# Designing a minibinder for a bacterial acyl carrier protein

Target, a bacterial acyl carrier protein: MKTEIRYGINAIRELLRATGRTPGDIFTEGFDPRDVDFGLSIIWAGLLWQNRDLTVEEVGDFCDEEDGRYVALIGEATEKLISAFRRSFGLKDDEESEGKN

Starting binder, 94 residues: SLEKLREELLELVEEAKKELKEIKKKIEEKAKKAKSEEEEKEVEEDIQLLKVYYIQYVLRADYLIVANNPAEANPELYEEIQKRLEEIYKEVFN

Predicted starting complex, target first:
């Protein structure tokens, strides 16, 4: 499984279909990362761009292969969501200046 | 209005400060009681999750700014709010 997380428009669309939550809901309310059902959906959507046939169940199994993998992935996913949002709306998109843009 | 947006953002910053410090306190209490390698690992995971909560506050602030006046209108407000959130980060994550 390729593990690079990225959120484009298709990733956001699939997240909506899987959870019933809109980008606005996520961005205004946040989510509880301990809610594994929702958290797995977020991780799954971020992996789809390189793993187009991936299921949420497979993401769950992948997280179970190693202790702490879920926490690492949900952390990365949340950072990537903010980066994708900032790029989309022209905000400053990176605390680190190296290699951005 | 810009003044109303700023008030809403400052309320969000205060909410973030209160909640993140409360969670940090709970993590610190758990860390003092941790006796096993497994318990110590759980504390480290709790710290990683605390960063997720912080990042969500940053995202919520970004969204409020964009939703009320995207593009050029609020670069100064955006930077001010970012600096306040960075101060919270330093206080919470030392």
């Amino acid at each position: 499984m390729k593990t690079e997380i990225r959120y484009g428009i298709n990733a956001i669309r699939e997240l909506l279909r899987a959870t019933g939550r809109t980008p606005g809901d996520i961005f205004t309310e946040g989510f509880d990362p301990r809610d594994v059902d929702f958290g797995l959906s977020i991780i799954w959507a971020g992996l789809l761009w390189q793993n187009r046939d991936l299921t949420v169940e497979e993401v769950g199994d992948f997280c179970d292969e190693e202790d702490g993998r879920y926490v690492a992935l949900i952390g990365e996913a949340t950072e990537k969501l903010i980066s994708a949002f900032r790029r989309s709306f022209g905000l400053k998109d990176d605390e680190e200046s190296e290699g951005k843009n | 209005s810009l003044e109303k947006l700023r008030e809403e953002l400052l309320e969000l910053v205060e909410e973030a400060k209160k909640e993140l410090k409360e969670i940090k306190k709970k993590i610190e209490e758990k860390a003092k009681k941790a006796k096993s390698e497994e318990e110590e690992k759980e504390v480290e995971e709790d710290i990683q999750l605390l960063k997720v909560y912080y990042i969500q506050y940053v995202l919520r602030a970004d969204y409020l700014i964009v939703a009320n006046n995207p593009a050029e209108a609020n670069p100064e407000l955006y930077e001010e709010i970012q600096k306040r959130l960075e101060e919270i980060y330093k206080e919470v994550f030392n």

All structures and binding effects here are computed estimates that await experimental confirmation.

## Y53K

Y53, on the binder's second helix, hydrogen-bonds to target D32 and rests against P33. What happens with lysine in its place?

Result: The change is predicted to be neutral, and the starting design stays the running best. K53 holds no lasting contact, which suggests that the tyrosine's interactions contribute little.

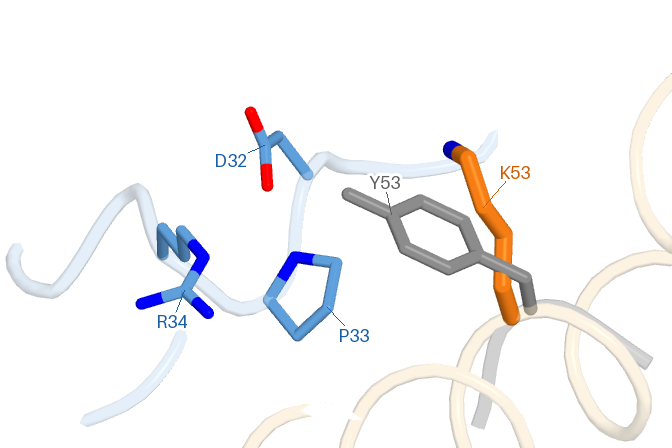
Y53K beside target D32, P33 and R34, with the old side chain gray, the new one orange and target residues blue. Only one of the repeated predictions is pictured each time, with dashes for its possible hydrogen bonds; the text counts only contacts that most of the models share.

## D62M

Binder D62, further along that helix, forms a salt bridge with target R86 and lies against F85, R86 and L91. How does methionine fare here?

Result: Computed binding goes down, and the mutant is dropped. No reliable bound arrangement emerges, so its contacts are unknown. Losing the charge that pairs with R86 is a plausible cause.

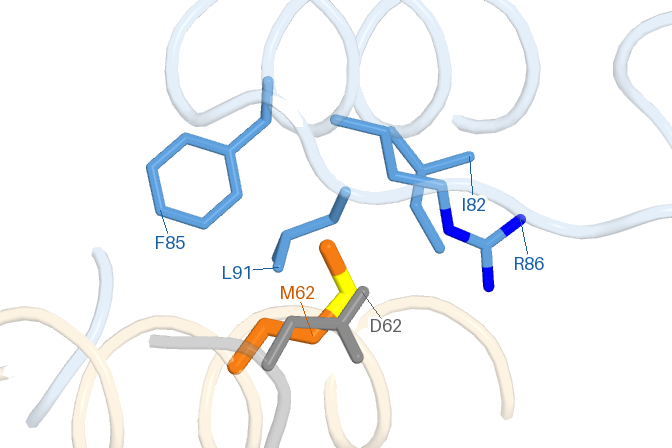
D62M with target I82, F85, R86 and L91.

## I55L

Binder I55 sits against T78, E79 and I82 on a target helix. Does swapping it for its isomer, leucine, matter?

Result: The predicted gain is large, and this mutant becomes the running best. L55 touches the same three residues. Elsewhere, binder K51 gains a salt bridge to target E79 and binder R60 reaches target E29, while three packing contacts disappear. Leucine branches further from the backbone and favors helices, so it may let this helix settle better.

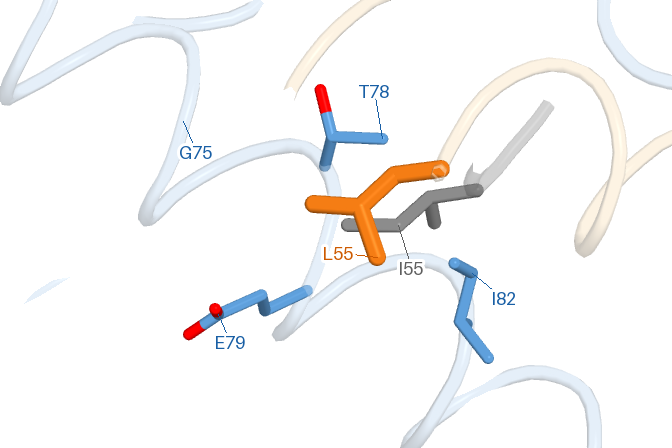
I55L with target G75, T78, E79 and I82.

## K41R

Binder K41 forms a salt bridge with D67 in a target loop. What does arginine, also positively charged, do here?

Result: Computed binding barely moves, and K41 stays. R41 finds no consistent partner, so this salt bridge appears dispensable.

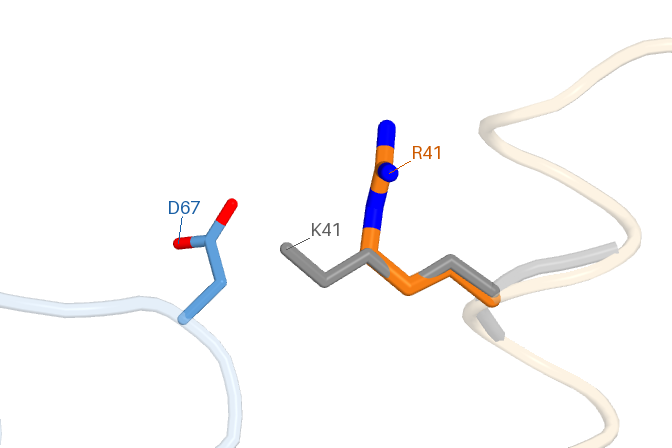
K41R with target D67.

## L49N, V58E, D62A and Y63F

On the binder's second helix, L49 touches target P33 and R34, V58 touches I82, D62 pairs with R86, and Y63 covers F27, T28 and F85. What follows when all four change?

Result: The combination is predicted to be strongly deleterious and is discarded. N49 retains only P33, A62 retains only F85, and F63 keeps the tyrosine's partners. E58 takes over the salt bridge to target R86 but no longer packs against I82. Thinner hydrophobic packing may outweigh the relocated bridge, though no single change can be blamed.

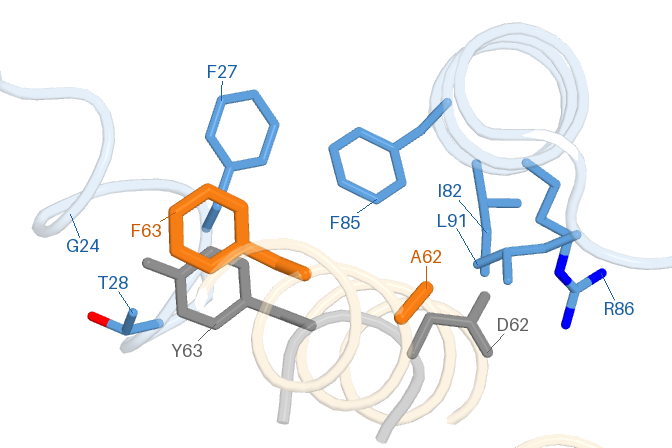
Y63F and D62A with target F27, T28, F85, R86 and L91.

## Q48N, L49I, D62E and Y63F

Binder Q48 touches target V71, L49 meets P33 and R34, D62 pairs with R86, and Y63 lies over F27, T28 and F85. What do four chemically similar replacements bring?

Result: They give a predicted loss, leaving the running best unchanged. All four keep their partners, and I49 and F63 add target V71 and G24, respectively. Elsewhere, binder K51 loses its bridge to target E79, and binder Y78 its hydrogen bond to target R86. These losses may contribute, but the contacts identify no culprit.

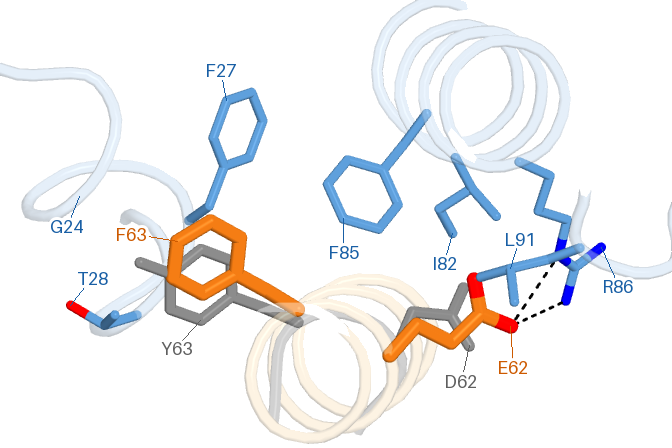
D62E and Y63F with target G24, F27, F85, R86 and L91.

## L49N

Binder L49 leans on P33 and R34 in a target loop. What does polar asparagine do as the only change?

Result: It is predicted to be harmful, so leucine stays. N49 only grazes target P33, R34 and V71. A small amide probably covers these nonpolar surfaces poorly, which may also explain part of the loss in the earlier mutant containing L49N.

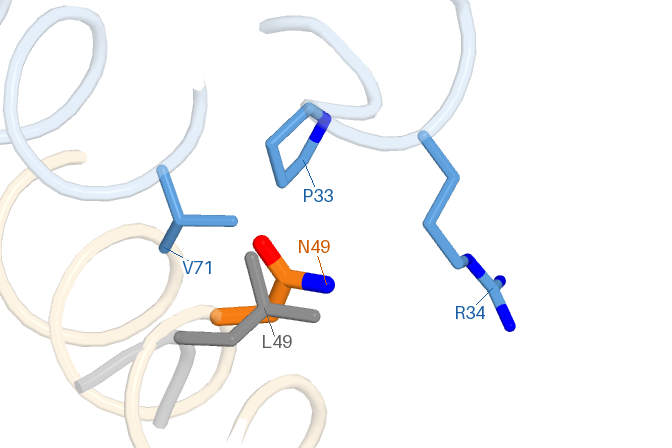
L49N with target P33, R34 and V71.

## Y78Q

Y78, on the binder's third helix, lies against target R86, L91 and K92, hydrogen-bonding to R86 and the K92 backbone. How does glutamine compare?

Result: The swap is predicted to be harmless but offers no gain, and Y78 remains. Q78 keeps the L91 and K92 contacts, including the backbone bond, while binder Q82 picks up a hydrogen bond to target R86. An aromatic ring seems optional here.

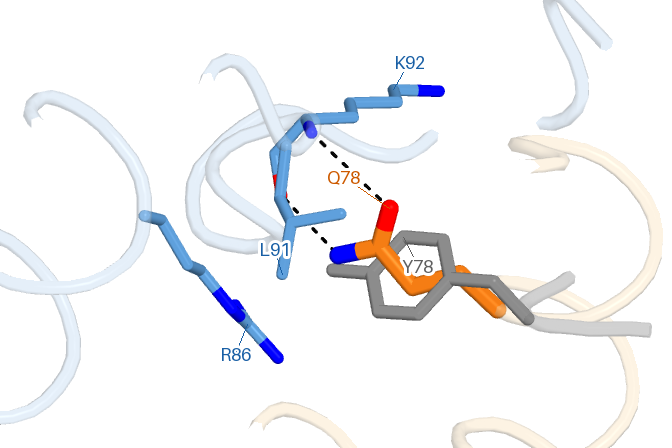
Y78Q with target R86, L91 and K92.

## L49Y, K51L, V52P and R60L

Binder L49 touches target P33 and R34, K51 pairs with E79, V52 meets P33 and I74, and R60 touches E29. How does the second helix respond to replacing them together?

Result: Computed binding falls sharply, and the mutant is set aside. It has no dependable placement on the target. Proline is a natural suspect because it cannot donate a helical backbone hydrogen bond, but the other three changes could contribute.

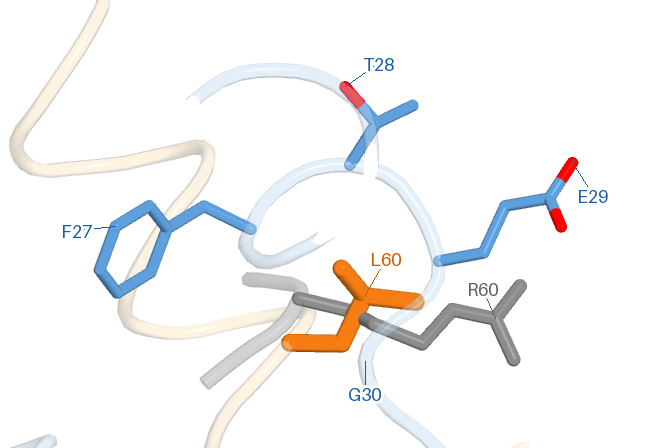
R60L, laid onto the earlier design's pose, with target F27, T28, E29 and G30.

## Q48F

Binder Q48 rests on hydrophobic V71 of the target. What happens when phenylalanine takes that place?

Result: The change is computed to be unfavorable and is not kept. F48 touches target V71 and A72, while binder E45 loses a hydrogen bond to the backbone of target G68. The ring may disturb its neighbors, though the contacts do not settle this.

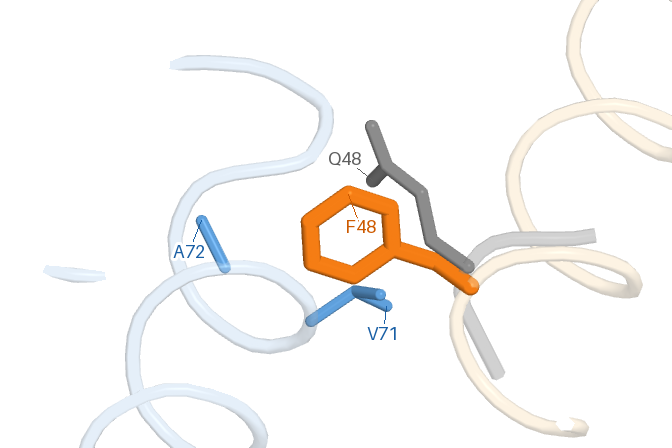
Q48F with target V71 and A72.

## Y63D

Binder Y63 spreads across target F27, T28 and F85. How does aspartate perform on this patch?

Result: Computed binding goes down, so tyrosine stays. D63 touches target F27 and hydrogen-bonds to T28 but loses F85. Binder K51 also loses its salt bridge. A short, charged side chain is probably a poor cover for two aromatic rings.

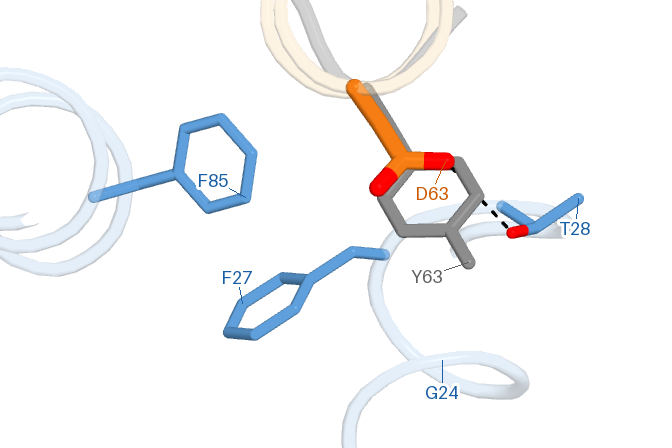
Y63D with target G24, F27, T28 and F85.

## Q56N

Binder Q56 touches target F31 and hydrogen-bonds to its backbone. What comes of shortening the side chain by one carbon?

Result: Asparagine is predicted to be beneficial, and this mutant, which also carries L55, becomes the running best. N56 preserves both interactions and adds contact with target G30. The shorter amide may fit the loop more closely, with less flexibility to give up on binding.

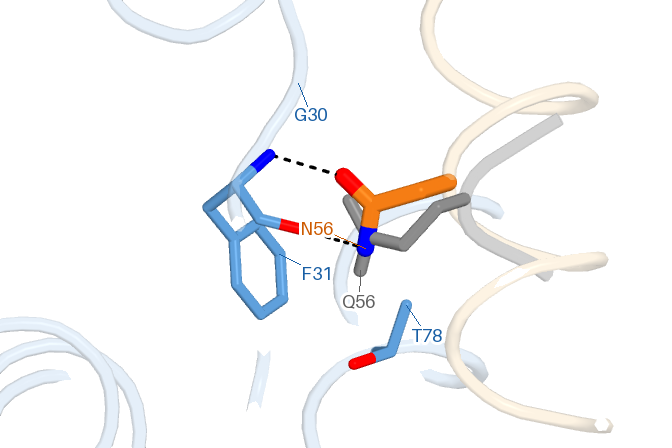
Q56N with target G30, F31 and T78.

## N56Y

Binder N56 now sits against target G30 and F31, bonded to the F31 backbone. What does tyrosine do in that spot?

Result: The predicted loss is large, and N56 is retained. Y56 still touches target F31 but loses G30 and the hydrogen bond. The ring is probably too bulky to place its hydroxyl where the amide sits.

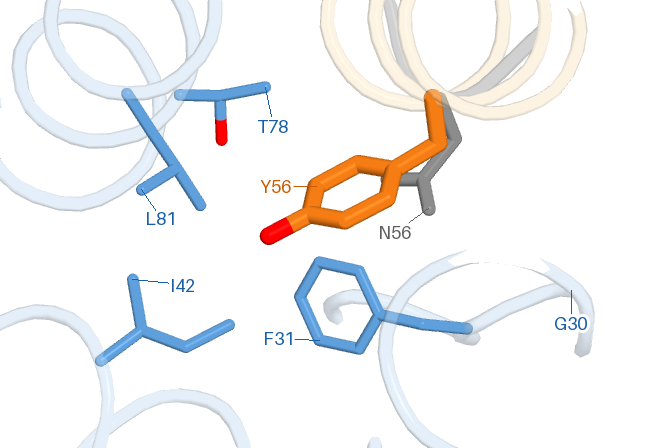
N56Y with target G30, F31, T78 and L81.

## V52P, L55M, Y63M and A73R

Binder V52 touches target F31, P33 and I74, L55 meets T78, E79 and I82, and Y63 covers G24, F27, T28 and F85. A73, in a binder loop, just brushes target L91. What is the effect of changing all four?

Result: The set is computed to be highly unfavorable and goes no further. Both methionines keep most or all of the old partners, while R73 makes no lasting contact. P52 touches target P33 and G75 but loses F31 and I74. Helix distortion is again plausible, although proline is never tested alone.

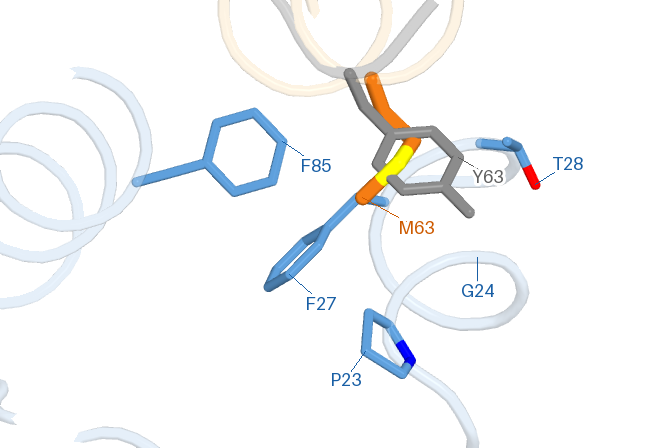
Y63M with target G24, F27, T28 and F85.

## Y78F

Binder Y78 lies against target R86, L91 and K92 and hydrogen-bonds to R86. What happens without its hydroxyl?

Result: Removing it is predicted to be neutral, and the running best stands. F78 keeps all three packing partners. Binder Q82 gains a hydrogen bond to target D94, while binder E86 comes near that same negative residue. As with glutamine, the bond from position 78 to R86 appears expendable.

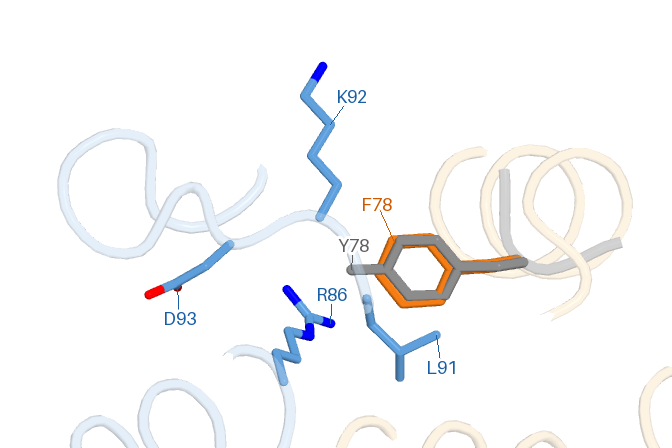
Y78F with target R86, L91, K92 and D93.

## Q48E

Binder Q48 touches target V71. How does glutamate, similar in shape but charged, compare?

Result: Computed binding stays about level, and Q48 remains. E48 keeps the V71 contact. Together with Q48F, this suggests that the position tolerates charge better than aromatic bulk.

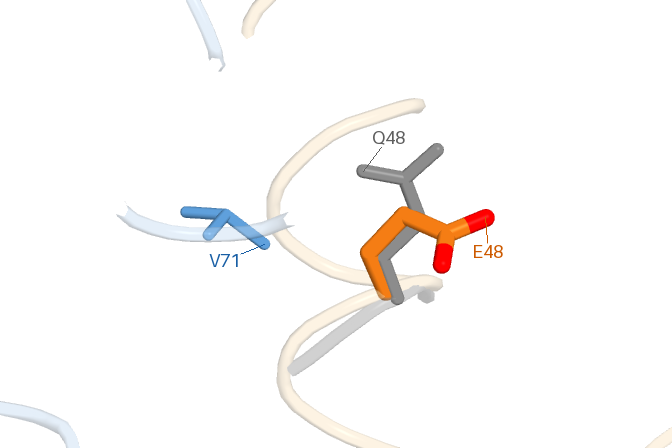
Q48E with target V71.

## E79N

E79, on the binder's third helix, has no persistent target contact. Does replacing it with uncharged asparagine matter?

Result: There is no clear predicted gain or loss, so the change is not adopted. N79 also lacks a regular partner, which probably explains the indifference.

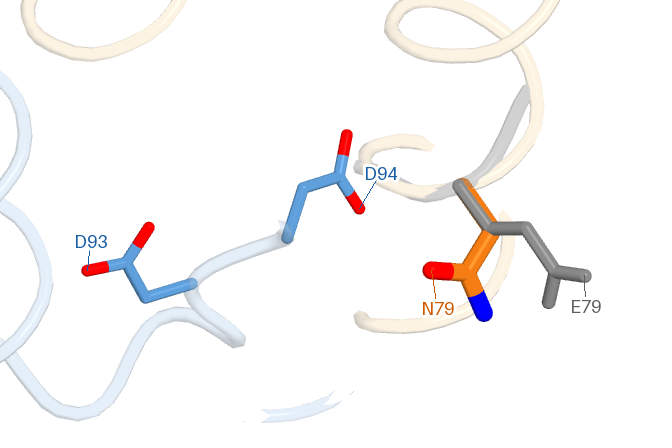
E79N with target D93 and D94.

## N56L

Binder N56 contacts target G30 and F31 and bonds to the F31 backbone. What about leucine, similar in size but nonpolar?

Result: It is predicted to be deleterious, and asparagine stays. L56 touches target F31, P33 and T78 but cannot make the side-chain hydrogen bond. Both it and binder R60 lose target G30. The four residues compared here suggest a preference for an amide, ideally a short one.

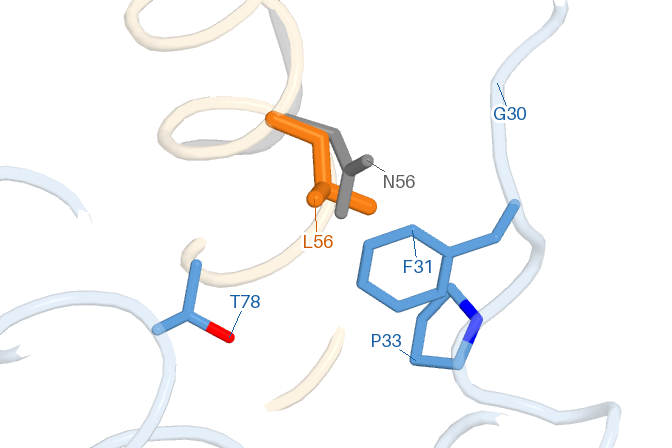
N56L with target G30, F31, P33 and T78.

## E45Y, Y53K, Y78F and I88V

Binder E45 only skims target D67, G68 and V71. Y53 touches D32 and P33, Y78 meets R86, L91 and K92, and I88 has no regular target partner. How do these four changes play out together?

Result: Computed binding goes up, and the mutant becomes the running best. Y45 settles against target D67, G68 and V71 and hydrogen-bonds to D67. K53 keeps P33, F78 keeps its packing, and V88 remains out of contact. Y53K and Y78F are each predicted to be neutral alone in earlier designs, making E45Y a plausible source of the gain, but no mutant isolates it.

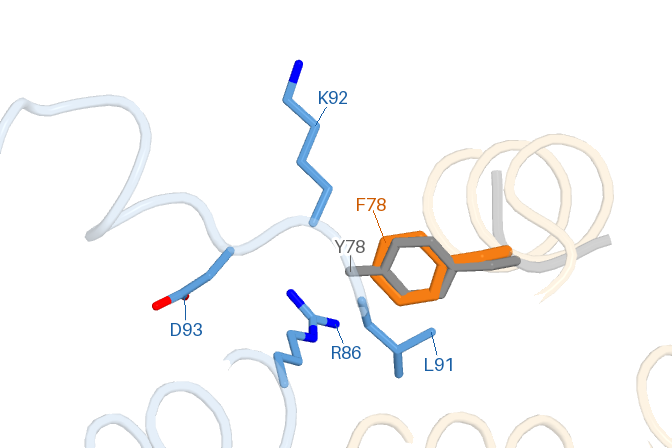
Y78F with target R86, L91, K92 and D93.

## The resulting design

The best design overall carries E45Y, Y53K, I55L, Q56N, Y78F and I88V. It is predicted to bind far better than the start, with a confidently modelled interface.

Final binder: SLEKLREELLELVEEAKKELKEIKKKIEEKAKKAKSEEEEKEVEYDIQLLKVKYLNYVLRADYLIVANNPAEANPELFEEIQKRLEEVYKEVFN

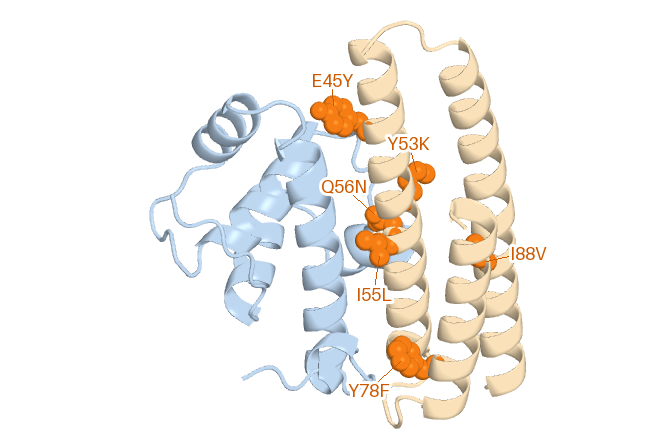
The final complex, with the target pale blue, the binder pale orange and side chains that differ from the start as orange spheres.

## What this target wants

The predictions favor one long binder helix presenting a largely hydrophobic face. Binder L49 and V52 flank target P33, L55 and V58 meet I82, and L59, Y63 and V66 gather around F85. Leucine at 55 gives the largest predicted gain, while 49 and 63 seem to need substantial nonpolar surface.

Selected polar contacts complete that face. The predictions favor asparagine at binder 56, bonded to the target F31 backbone, and keeping D62 opposite target R86. Tyrosine at binder 45 looks promising beside target D67, though it is supported only in combination. Binder positions 41, 53, 78 and 79 tolerate the replacements tried.

The changes to avoid, by these predictions, are asparagine at 49, aspartate at 63, methionine at 62, phenylalanine at 48, and leucine or tyrosine at 56. Proline at 52 is also suspect, since both mutants containing it show large predicted losses.